This site on a CarboxypepD_reg-like domain-containing protein from Bacteroidota poses a mixed chemical problem. Its loops set aromatic and aliphatic side chains among charged groups and exposed backbone, so a binder has to cover greasy surface without stranding polar atoms. The binder here is an antibody Fv. All structures and outcomes are computed from models of the interface, not measured.

Target: MWEISMDIIDLSKKSISGKIFNSKTKEPLINAKLTLSVEQNGSTKKIALISNENGIYQAELNGKLKKIEVEYIAYRNLKIDVEKL

Starting Fv: VH: EVQLQQSGPELVKPGASVKISCKTSGYTVNVPYSYWVKQSLGKSLEWIGGNLTNTGRATYKQFFKGKATLTVDKSSSTAYMELRSLTSEDSAVYYCARYAYLPSGNDEFWGQGTSVTVSS VL: DIVMTQSQKFMSTSVGDRVSVTCKSSQNVDTQVAWYQQKPGQSPKALIYSASSRFSGVPDHFTGSGSGTDFTLTISNVQSADLAEYFCQQTGDAVLTFGGGTKLEIK

In silico complex, binder last:
């Protein structure tokens, strides 16, 4: 079973960036889908983005990041609860 | 509009090889994965294998290891499947599919199918 | 390999009815299931991804549900154009697998 790993290189109140890669081979996962759950003013909004040709992702946040989901076909989905980091 | 155009039908003798192409046009989308499916007449869909588009790394269903070879040419947006040592049991329609992620939702595109007929 | 089982090979229904096509995986696949429609003589068409999300352009009378090992495609207000074979697929393993298919006939 192939597994997704992610690095969070920068995380602030305004942004997140990092890299998506295969857990075993360390190859970058190009065009992976990330869905970020962001809490703003008591409600939750989802932001979707796609990793680039180097497996790098970057997004602006308009609130507190709560959850990250990463999808790549043929891989088990990655789900991260940011509070448990 | 995204279209997956497969190469034309093949009529071949047992023992031969064929190489089927699948070209994506009309869209420069984030396409991480291409895969191939066999459908014999009146039968279900069988996944053969797939490629990660960026590396060309292939995974195969066990039955098709040694039968099929999957490659991608990223520069031409073309995926290939070579079937070797053909027998009558390889007669089928073969489809390619490409999976894409978009922020707005996922897309999947299928080729029109390539008929392979192996006759003695 | 993860086996996807569609225990109903054939189903018969009438226009206006509600029909449910079921699919069971041999292992937990979370929500990583897709559904496909194949009309006679045509290529498969993707209907549902992630168990319950419709692909663009798919009518809202197709709904998907389930997680874990049990999945359902529901077709409400069945129309004559829904005459097709329906396949489930898991996408959460390096070896993708399809169900055996369910042929839907419209009376």
């Amino acid at each position: 079973m192939w597994e997704i790993s992610m690095d969070i290189i920068d995380l602030s109140k305004k942004s997140i960036s990092g890299k998506i890669f295969n857990s075993k081979t360390k190859e970058p996962l190009i065009n992976a889908k990330l869905t970020l759950s962001v809490e703003q003013n008591g409600s939750t909004k989802k932001i979707a983005l796609i990793s680039n040709e180097n497996g790098i992702y970057q997004a602006e946040l308009n609130g507190k990041l709560k959850k990250i989901e990463v999808e790549y076909i043929a891989y088990r989905n990655l789900k991260i609860d940011v509070e448990k980091l | 509009e995204v279209q997956l155009q497969q190469s034309g039908p093949e009529l071949v003798k047992p023992g031969a090889s064929v190489k089927i192409s699948c070209k994506t046009s009309g869209y420069t989308v984030n396409v991480p994965y291409s895969y191939w499916v066999k459908q014999s007449l009146g039968k279900s869909l069988e996944w053969i294998g797939g490629n990660l588009t960026n590396t060309g790394r292939a995974t195969y269903k066990q039955f098709f290891k040694g039968k099929a070879t999957l490659t991608v040419d990223k520069s031409s947006s073309t995926a290939y499947m070579e079937l070797r040592s053909l027998t009558s049991e390889d007669s089928a329609v073969y489809y390619c599919a490409r999976y894409a992620y978009l922020p707005s939702g996922n897309d999947e595109f299928w080729g029109q199918g390539t008929s392979v007929t192996v006759s003695s | 390999d993860i086996v996807m089982t569609q225990s109903q090979k054939f189903m018969s229904t009438s226009v206006g009815d509600r029909v449910s096509v079921t699919c069971k995986s041999s292992q937990n696949v979370d929500t990583q299931v897709a559904w496909y429609q194949q009309k006679p003589g045509q290529s498969p068409k993707a209907l549902i991804y992630s168990a319950s999300s419709r692909f663009s352009g798919v009518p809202d009378h197709f709904t998907g549900s389930g997680s874990g090992t049990d999945f359902t495609l529901t077709i409400s207000n069945v129309q004559s154009a829904d005459l097709a074979e329906y396949f489930c697929q898991q996408t959460g393993d390096a070896v993708l697998t399809f169900g055996g298919g369910t042929k839907l006939e419209i009376k």

Numbering is sequential along each chain. H: and L: mark the heavy and light chains, and unprefixed residues belong to the target. At the outset, both antibody chains converge on the loop from Tyr72 to Asn77, while CDR-H2 reaches Trp2 and Glu27 and CDR-H3 reaches Lys33. Each design mutates the current lead, initially the starting Fv, and is compared with it.

With H:Y33W, L:V29E and L:G92W, design 1 is predicted to fall far short of the current lead. H:Trp33 keeps the tyrosine's contacts with Ile73 and Ala74 and adds Trp2, L:Trp92 lies against Arg76, and position L:29 loses its faint touch there. However, L:Thr91 loses both Ile73 and its backbone hydrogen bond to Ala74, suggesting that the added bulk unseats CDR-L3.

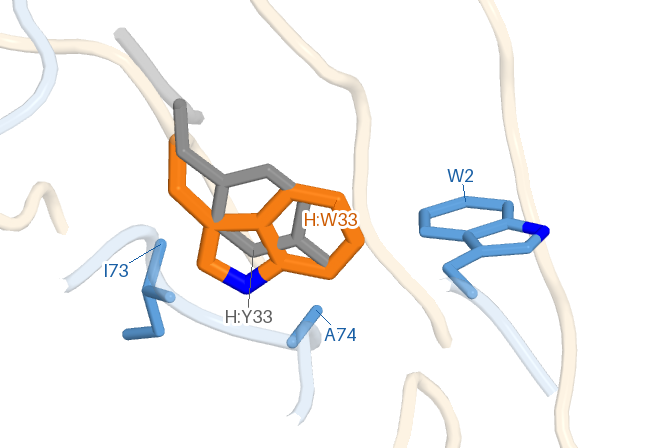
H:Y33W beside Trp2, Ile73 and Ala74, with the old side chain gray, the new one orange and target residues blue. The close-ups each come from a single predicted structure, whose polar contacts are dashed; a bond that most other predictions lack is treated as absent in the text.

The H:P32V and L:G92A variant, design 2, is expected to bind more tightly and becomes the current lead. Valine in CDR-H1 covers Asn31 and Tyr72 as proline did. In CDR-L3, where glycine only grazed the target, L:Ala92 rests against Arg76 and bonds to it through its backbone, although L:Leu96 leaves Ile73. Neither mutation can be credited alone.

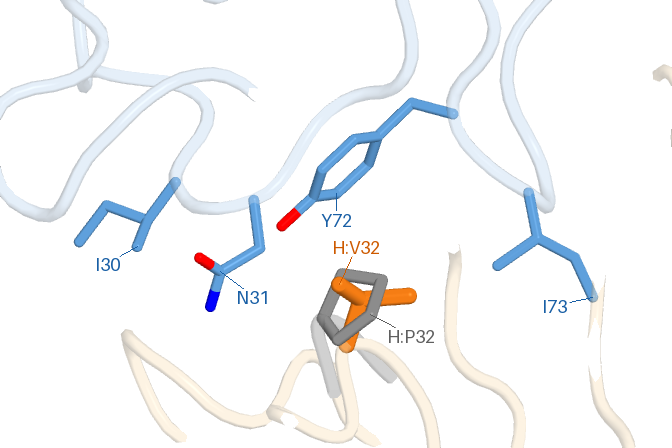
H:P32V with Ile30, Asn31, Tyr72 and Ile73.

Carrying H:L52E, H:T55A and H:S104E, design 3 forms a stronger predicted interaction and takes over as the current lead. H:Leu52 lay against Trp2 and Tyr72, whereas the glutamate contacts Tyr75 and hydrogen-bonds to it. H:Arg57 also gains a bond to Tyr75, and H:Leu102 a backbone bond to Lys33, while L:Ala92 loses its bond to Arg76. Position H:55 still only skims Glu27, and H:104 has no steady contact. The polar network around Tyr75 is a plausible source of the gain.

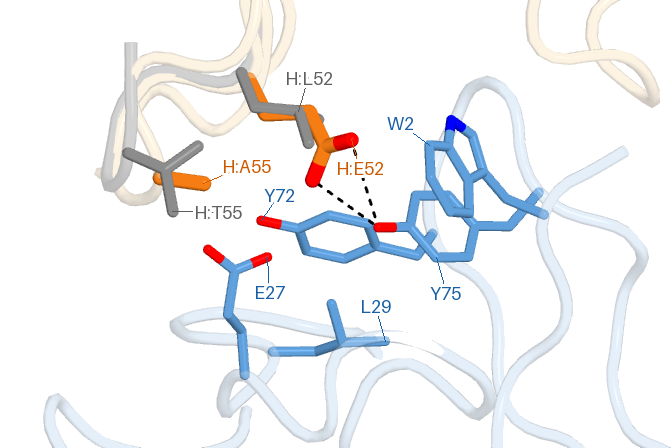
H:L52E and H:T55A with Trp2, Glu27, Tyr72 and Tyr75.

Introducing H:N30S and L:S50G in design 4 leaves predicted affinity about level, so the current lead stays. The shorter H:Ser30 hardly reaches Asn31, and L:Gly50 gives up a marginal contact with Glu71. L:Ala94 also loses its backbone bond to Ala74, apparently at little cost.

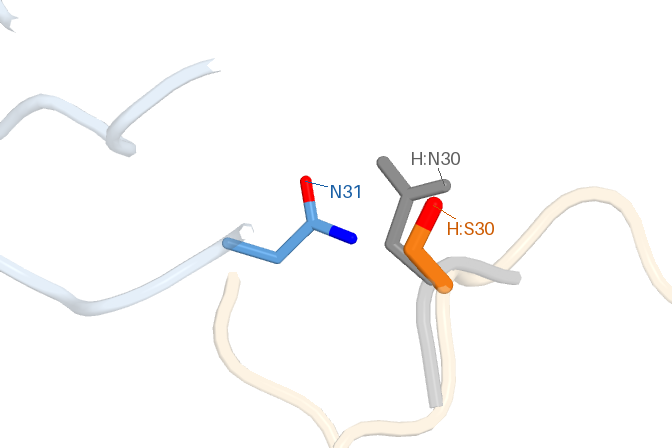
H:N30S next to Asn31.

With H:G105A and L:A94T, design 5 is modelled to perform like the current lead and is not kept. Position H:105 stays at the fringe of Lys33. L:Thr94 retains Trp2 and, along with L:Asp93, picks up Met1, but it loses the Ala74 bond, and H:Leu102 loses its bond to Lys33. The added packing may offset these losses.

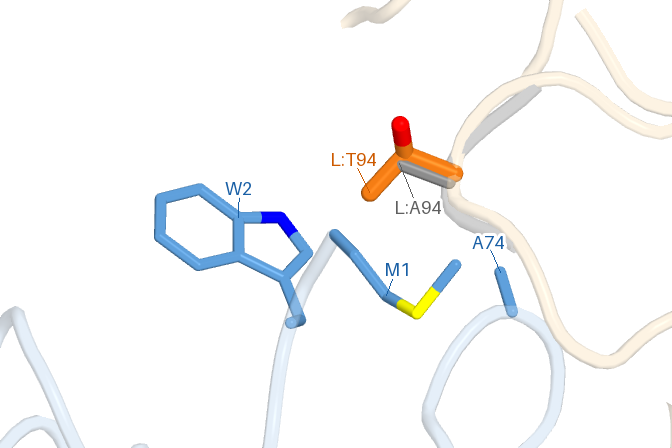
L:A94T with Met1, Trp2 and Ala74.

The H:E52V and L:T91F variant, design 6, is expected to bind less tightly and is dropped. L:Phe91 preserves the threonine's contacts with Ile73 and Ala74. Valine cannot hydrogen-bond through its side chain, and H:Val52 meets Tyr72 instead of Tyr75, while H:Arg57 loses Trp2 and its Glu27 salt bridge. Disruption of CDR-H2 may outweigh the new bonds made by H:Val31 and H:Tyr101.

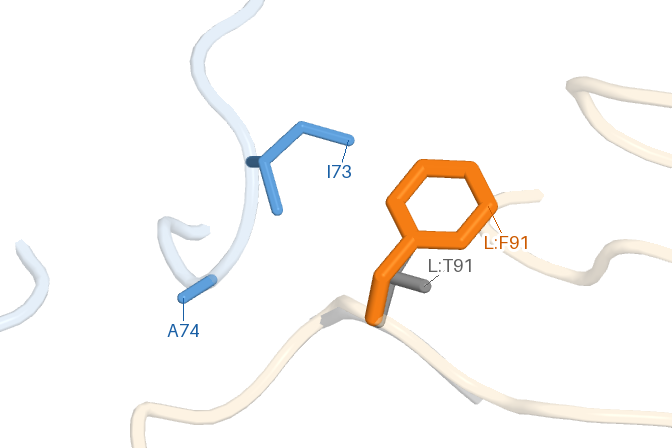
L:T91F against Ile73 and Ala74.

Carrying H:R57L, L:N28Y and L:D30Y, design 7 has a far weaker predicted interaction and is discarded. H:Leu57 keeps Trp2 but cannot reproduce the arginine's salt bridge to Glu27 or bond to Tyr75. In CDR-L1, L:Tyr28 loses the backbone bond to Arg76, and L:Tyr30 trades the Lys79 salt bridge for packing against Arg76. Removing charge pairs on both flanks probably explains the drop, though their shares are unknown.

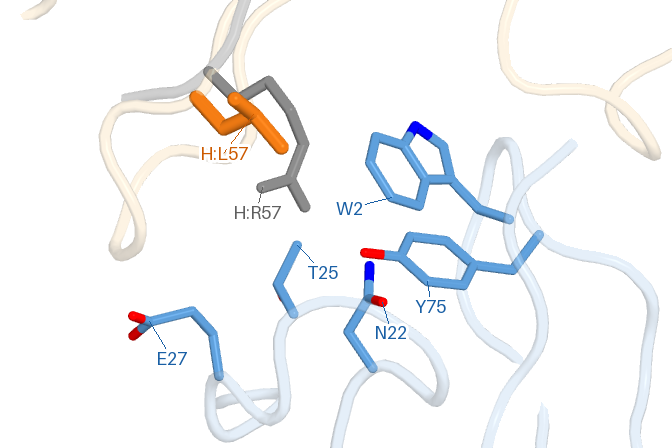
H:R57L with Trp2, Glu27 and Tyr75.

Introducing H:G105Q and L:V29Q in design 8 keeps computed affinity about the same, and neither is retained. Like the residues they replace, the glutamines only brush Lys33 and Arg76, respectively. The bond from L:Ala94 to Ala74 again disappears without evident penalty.

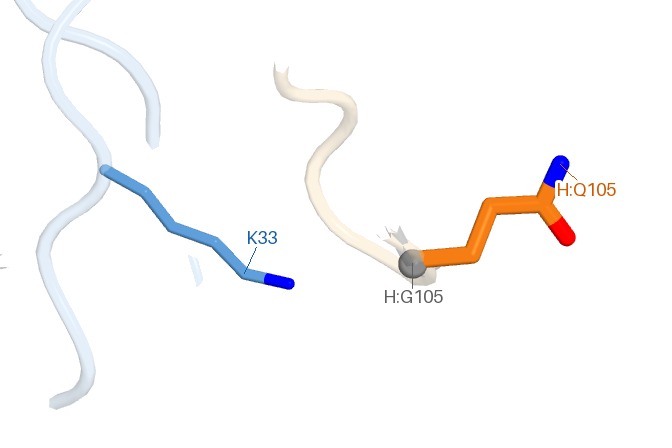
H:G105Q near Lys33.

With H:Y99K, L:Q32P and L:T91I, design 9 is predicted to underperform the current lead and is set aside. H:Lys99 still touches Ile73, and L:Ile91 keeps the threonine's contacts. L:Gln32 had bonded to the backbone of Tyr75 and Asn77 and to the Asn77 side chain, whereas proline merely sits against Asn77. Losing that amide is a likely cost, and a charge beside nonpolar Ile73 may add to it.

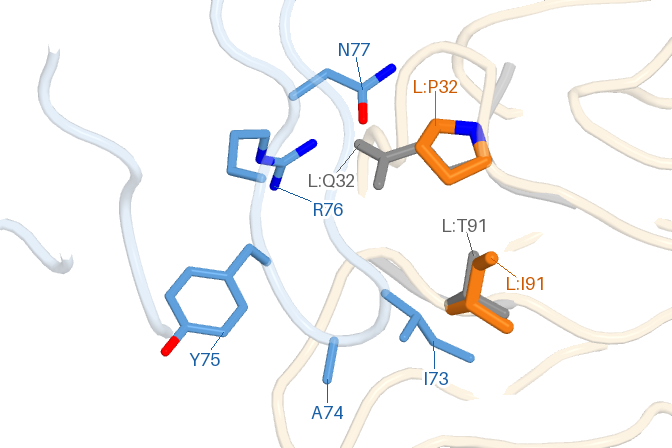
L:T91I and L:Q32P along the loop from Ile73 to Asn77.

The H:N54G and L:A94S variant, design 10, is expected to bind about as well as the current lead, which stands. L:Ser94 behaves like alanine toward Trp2 and Ala74. H:Gly54 gives up the asparagine's packing and hydrogen bond at Ile30, perhaps balanced by new contacts from CDR-H1 to Asn31 and Ile50.

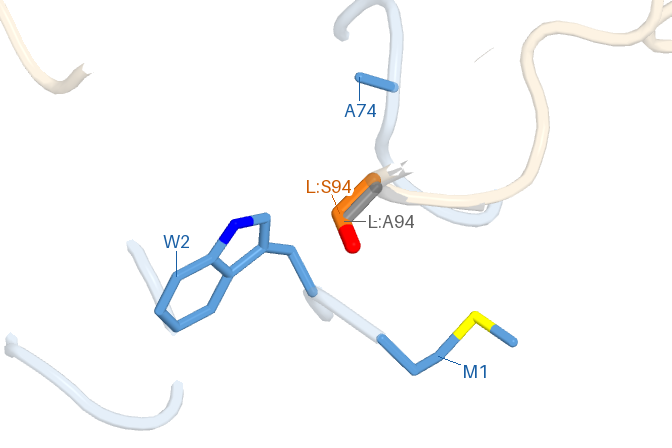
L:A94S with Met1, Trp2 and Ala74.

Carrying H:L102S and L:A92G, design 11 roughly matches the current lead in predicted strength and is not adopted. H:Ser102 loses the backbone bond to Lys33, while L:Gly92 exchanges packing against Arg76 for a backbone bond to it. Neither original side chain appears essential.

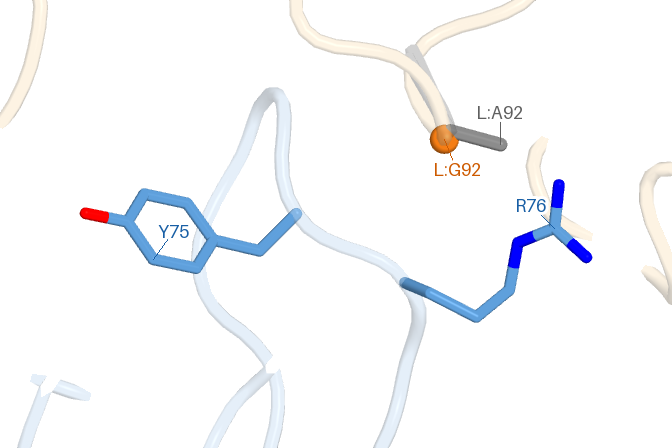
L:A92G beside Tyr75 and Arg76.

Introducing H:E52M, H:A55D and H:T59K in design 12 lowers predicted affinity, so the current lead remains. H:Met52 spreads across Tyr72 through Tyr75 and H:Lys59 leans on Trp2, yet neither H:52 nor H:Arg57 now bonds to Tyr75. H:Asp55 also puts a negative charge close to Glu27. The wider packing seems unable to pay for lost bonds and likely repulsion.

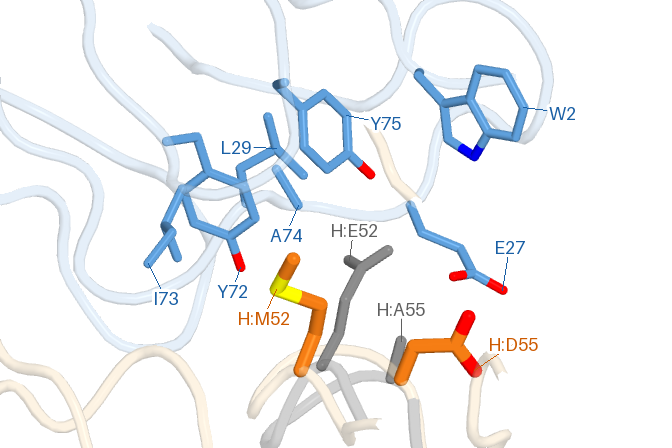
H:E52M and H:A55D with Glu27 and the stretch from Tyr72 to Tyr75.

With H:N30D, H:L102F and L:A92V, design 13 is modelled to perform like the current lead and is not kept. H:Asp30 holds Asn31 as asparagine did, and L:Val92 adds Met1 to its Arg76 contact. Backbone bonds from H:102 to Lys33, L:Asn28 to Arg76 and L:Ala94 to Ala74 all lapse. The contacts do not fully explain the tie.

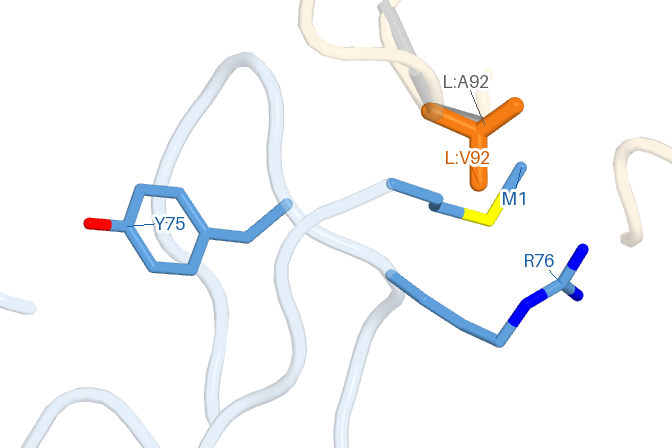
L:A92V with Met1, Tyr75 and Arg76.

The H:E52G, H:Y99M and H:Y101D variant, design 14, is expected to bind far less tightly and is discarded. Its modelled placement is too uncertain to assign new contacts. It removes the glutamate that bonded to Tyr75, the ring against Ile73, and H:Tyr101, which spanned Lys33, Glu71 and Tyr72 and bonded to the Ile73 backbone. An aspartate there might also repel Glu71, but the effects cannot be separated.

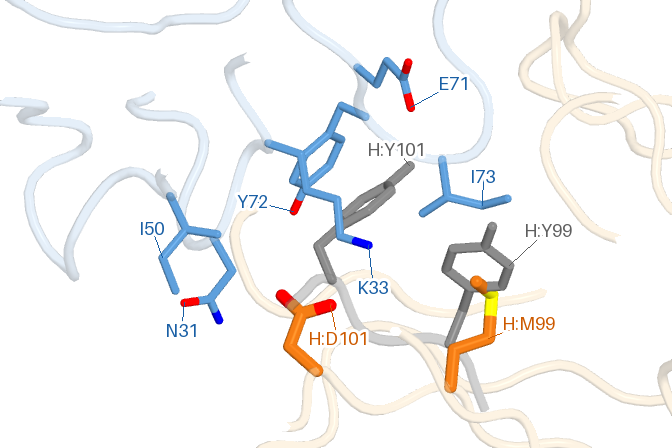
H:Y101D and H:Y99M with Lys33, Glu71, Tyr72 and Ile73.

Carrying H:G105Y, L:V29D and L:A92E, design 15 forms an interaction predicted to be on par with the current lead, which is unchanged. H:Tyr105 only grazes Lys33, and L:Asp29 has no steady partner. L:Glu92 gains a salt bridge to Arg76, backbone bonds to Tyr75 and Arg76, and contact with Met1. L:Asn28 and L:Ala94 lose their backbone bonds, so the gains may simply replace existing interactions.

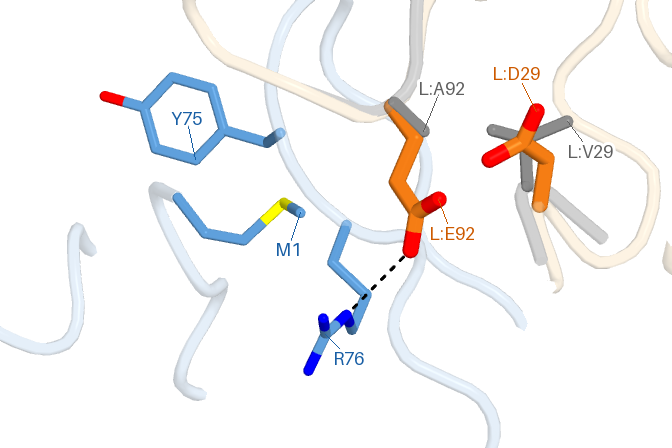
L:A92E and L:V29D with Met1, Tyr75 and Arg76.

Introducing H:V32P, H:N54Y and L:A92G in design 16 preserves predicted affinity, and none is carried forward. H:Pro32 covers the same residues as valine, and L:Gly92 loosens from Arg76. H:Tyr54 stays against Ile30 but bonds to Asn31 instead. Both mutations from design 2 are undone here, so either the tyrosine compensates or they matter less in this background.

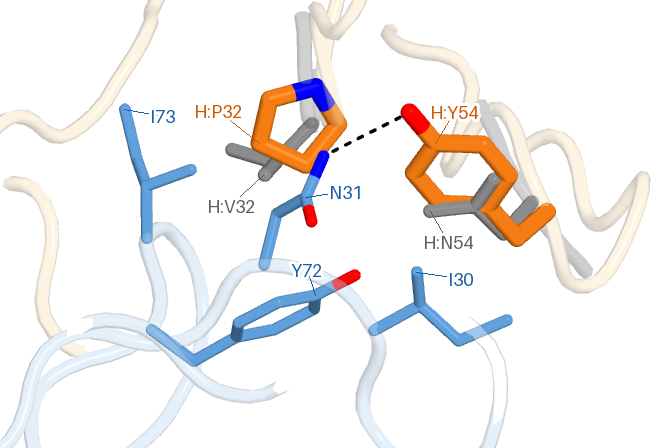
H:V32P and H:N54Y with Ile30, Asn31, Tyr72 and Ile73.

With H:A55T and L:V29I, design 17 is predicted to perform like the current lead and does not replace it. H:Thr55 skims Glu27 as alanine did, and L:Ile29 loses the valine's faint contact with Arg76. This suggests that H:T55A contributed little to design 3.

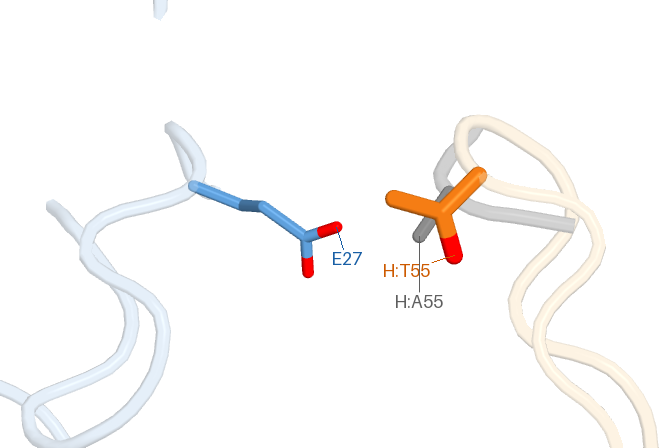
H:A55T near Glu27.

The best overall is design 3, which carries H:P32V, H:L52E, H:T55A, H:S104E and L:G92A. Its interface is modelled with confidence, and it is predicted to bind far better than the starting Fv.

Final Fv: VH: EVQLQQSGPELVKPGASVKISCKTSGYTVNVVYSYWVKQSLGKSLEWIGGNETNAGRATYKQFFKGKATLTVDKSSSTAYMELRSLTSEDSAVYYCARYAYLPEGNDEFWGQGTSVTVSS VL: DIVMTQSQKFMSTSVGDRVSVTCKSSQNVDTQVAWYQQKPGQSPKALIYSASSRFSGVPDHFTGSGSGTDFTLTISNVQSADLAEYFCQQTADAVLTFGGGTKLEIK

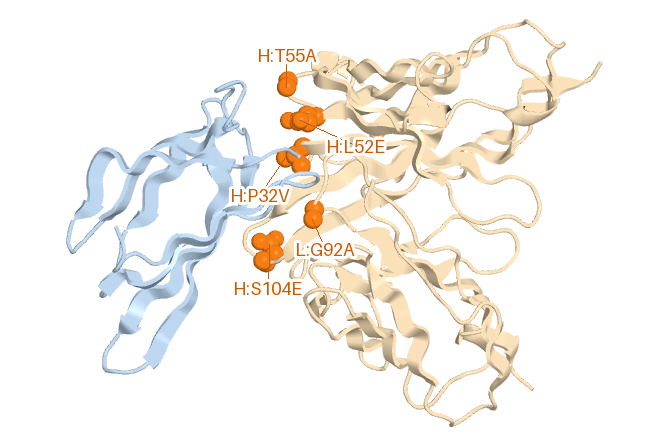
The final complex, with the target pale blue, the binder pale orange and side chains that differ from the start as orange spheres.

The predictions favor a binder that surrounds the Tyr72 to Asn77 loop with both packing and hydrogen bonds, although every comparison involves combined mutations. Tyrosines at H:33, H:99 and H:101 suit the surface around Ile73. Tyr75 favors polar partners, with glutamate at H:52 and arginine at H:57, which also pairs with Glu27. On the light chain, the preferred residues are glutamine at L:32 to bond with the loop and aspartate at L:30 opposite Lys79, with L:Thr91 keeping its backbone bond to Ala74.

Positions H:30, H:54, H:102, H:105, L:29, L:92 and L:94 accept several side chains with no predicted gain over the best design. The predictions argue against trading the polar anchors for hydrophobic residues, stripping the CDR-H3 tyrosines, placing an acid at H:55 beside Glu27, or crowding H:33 and L:92 with tryptophans together.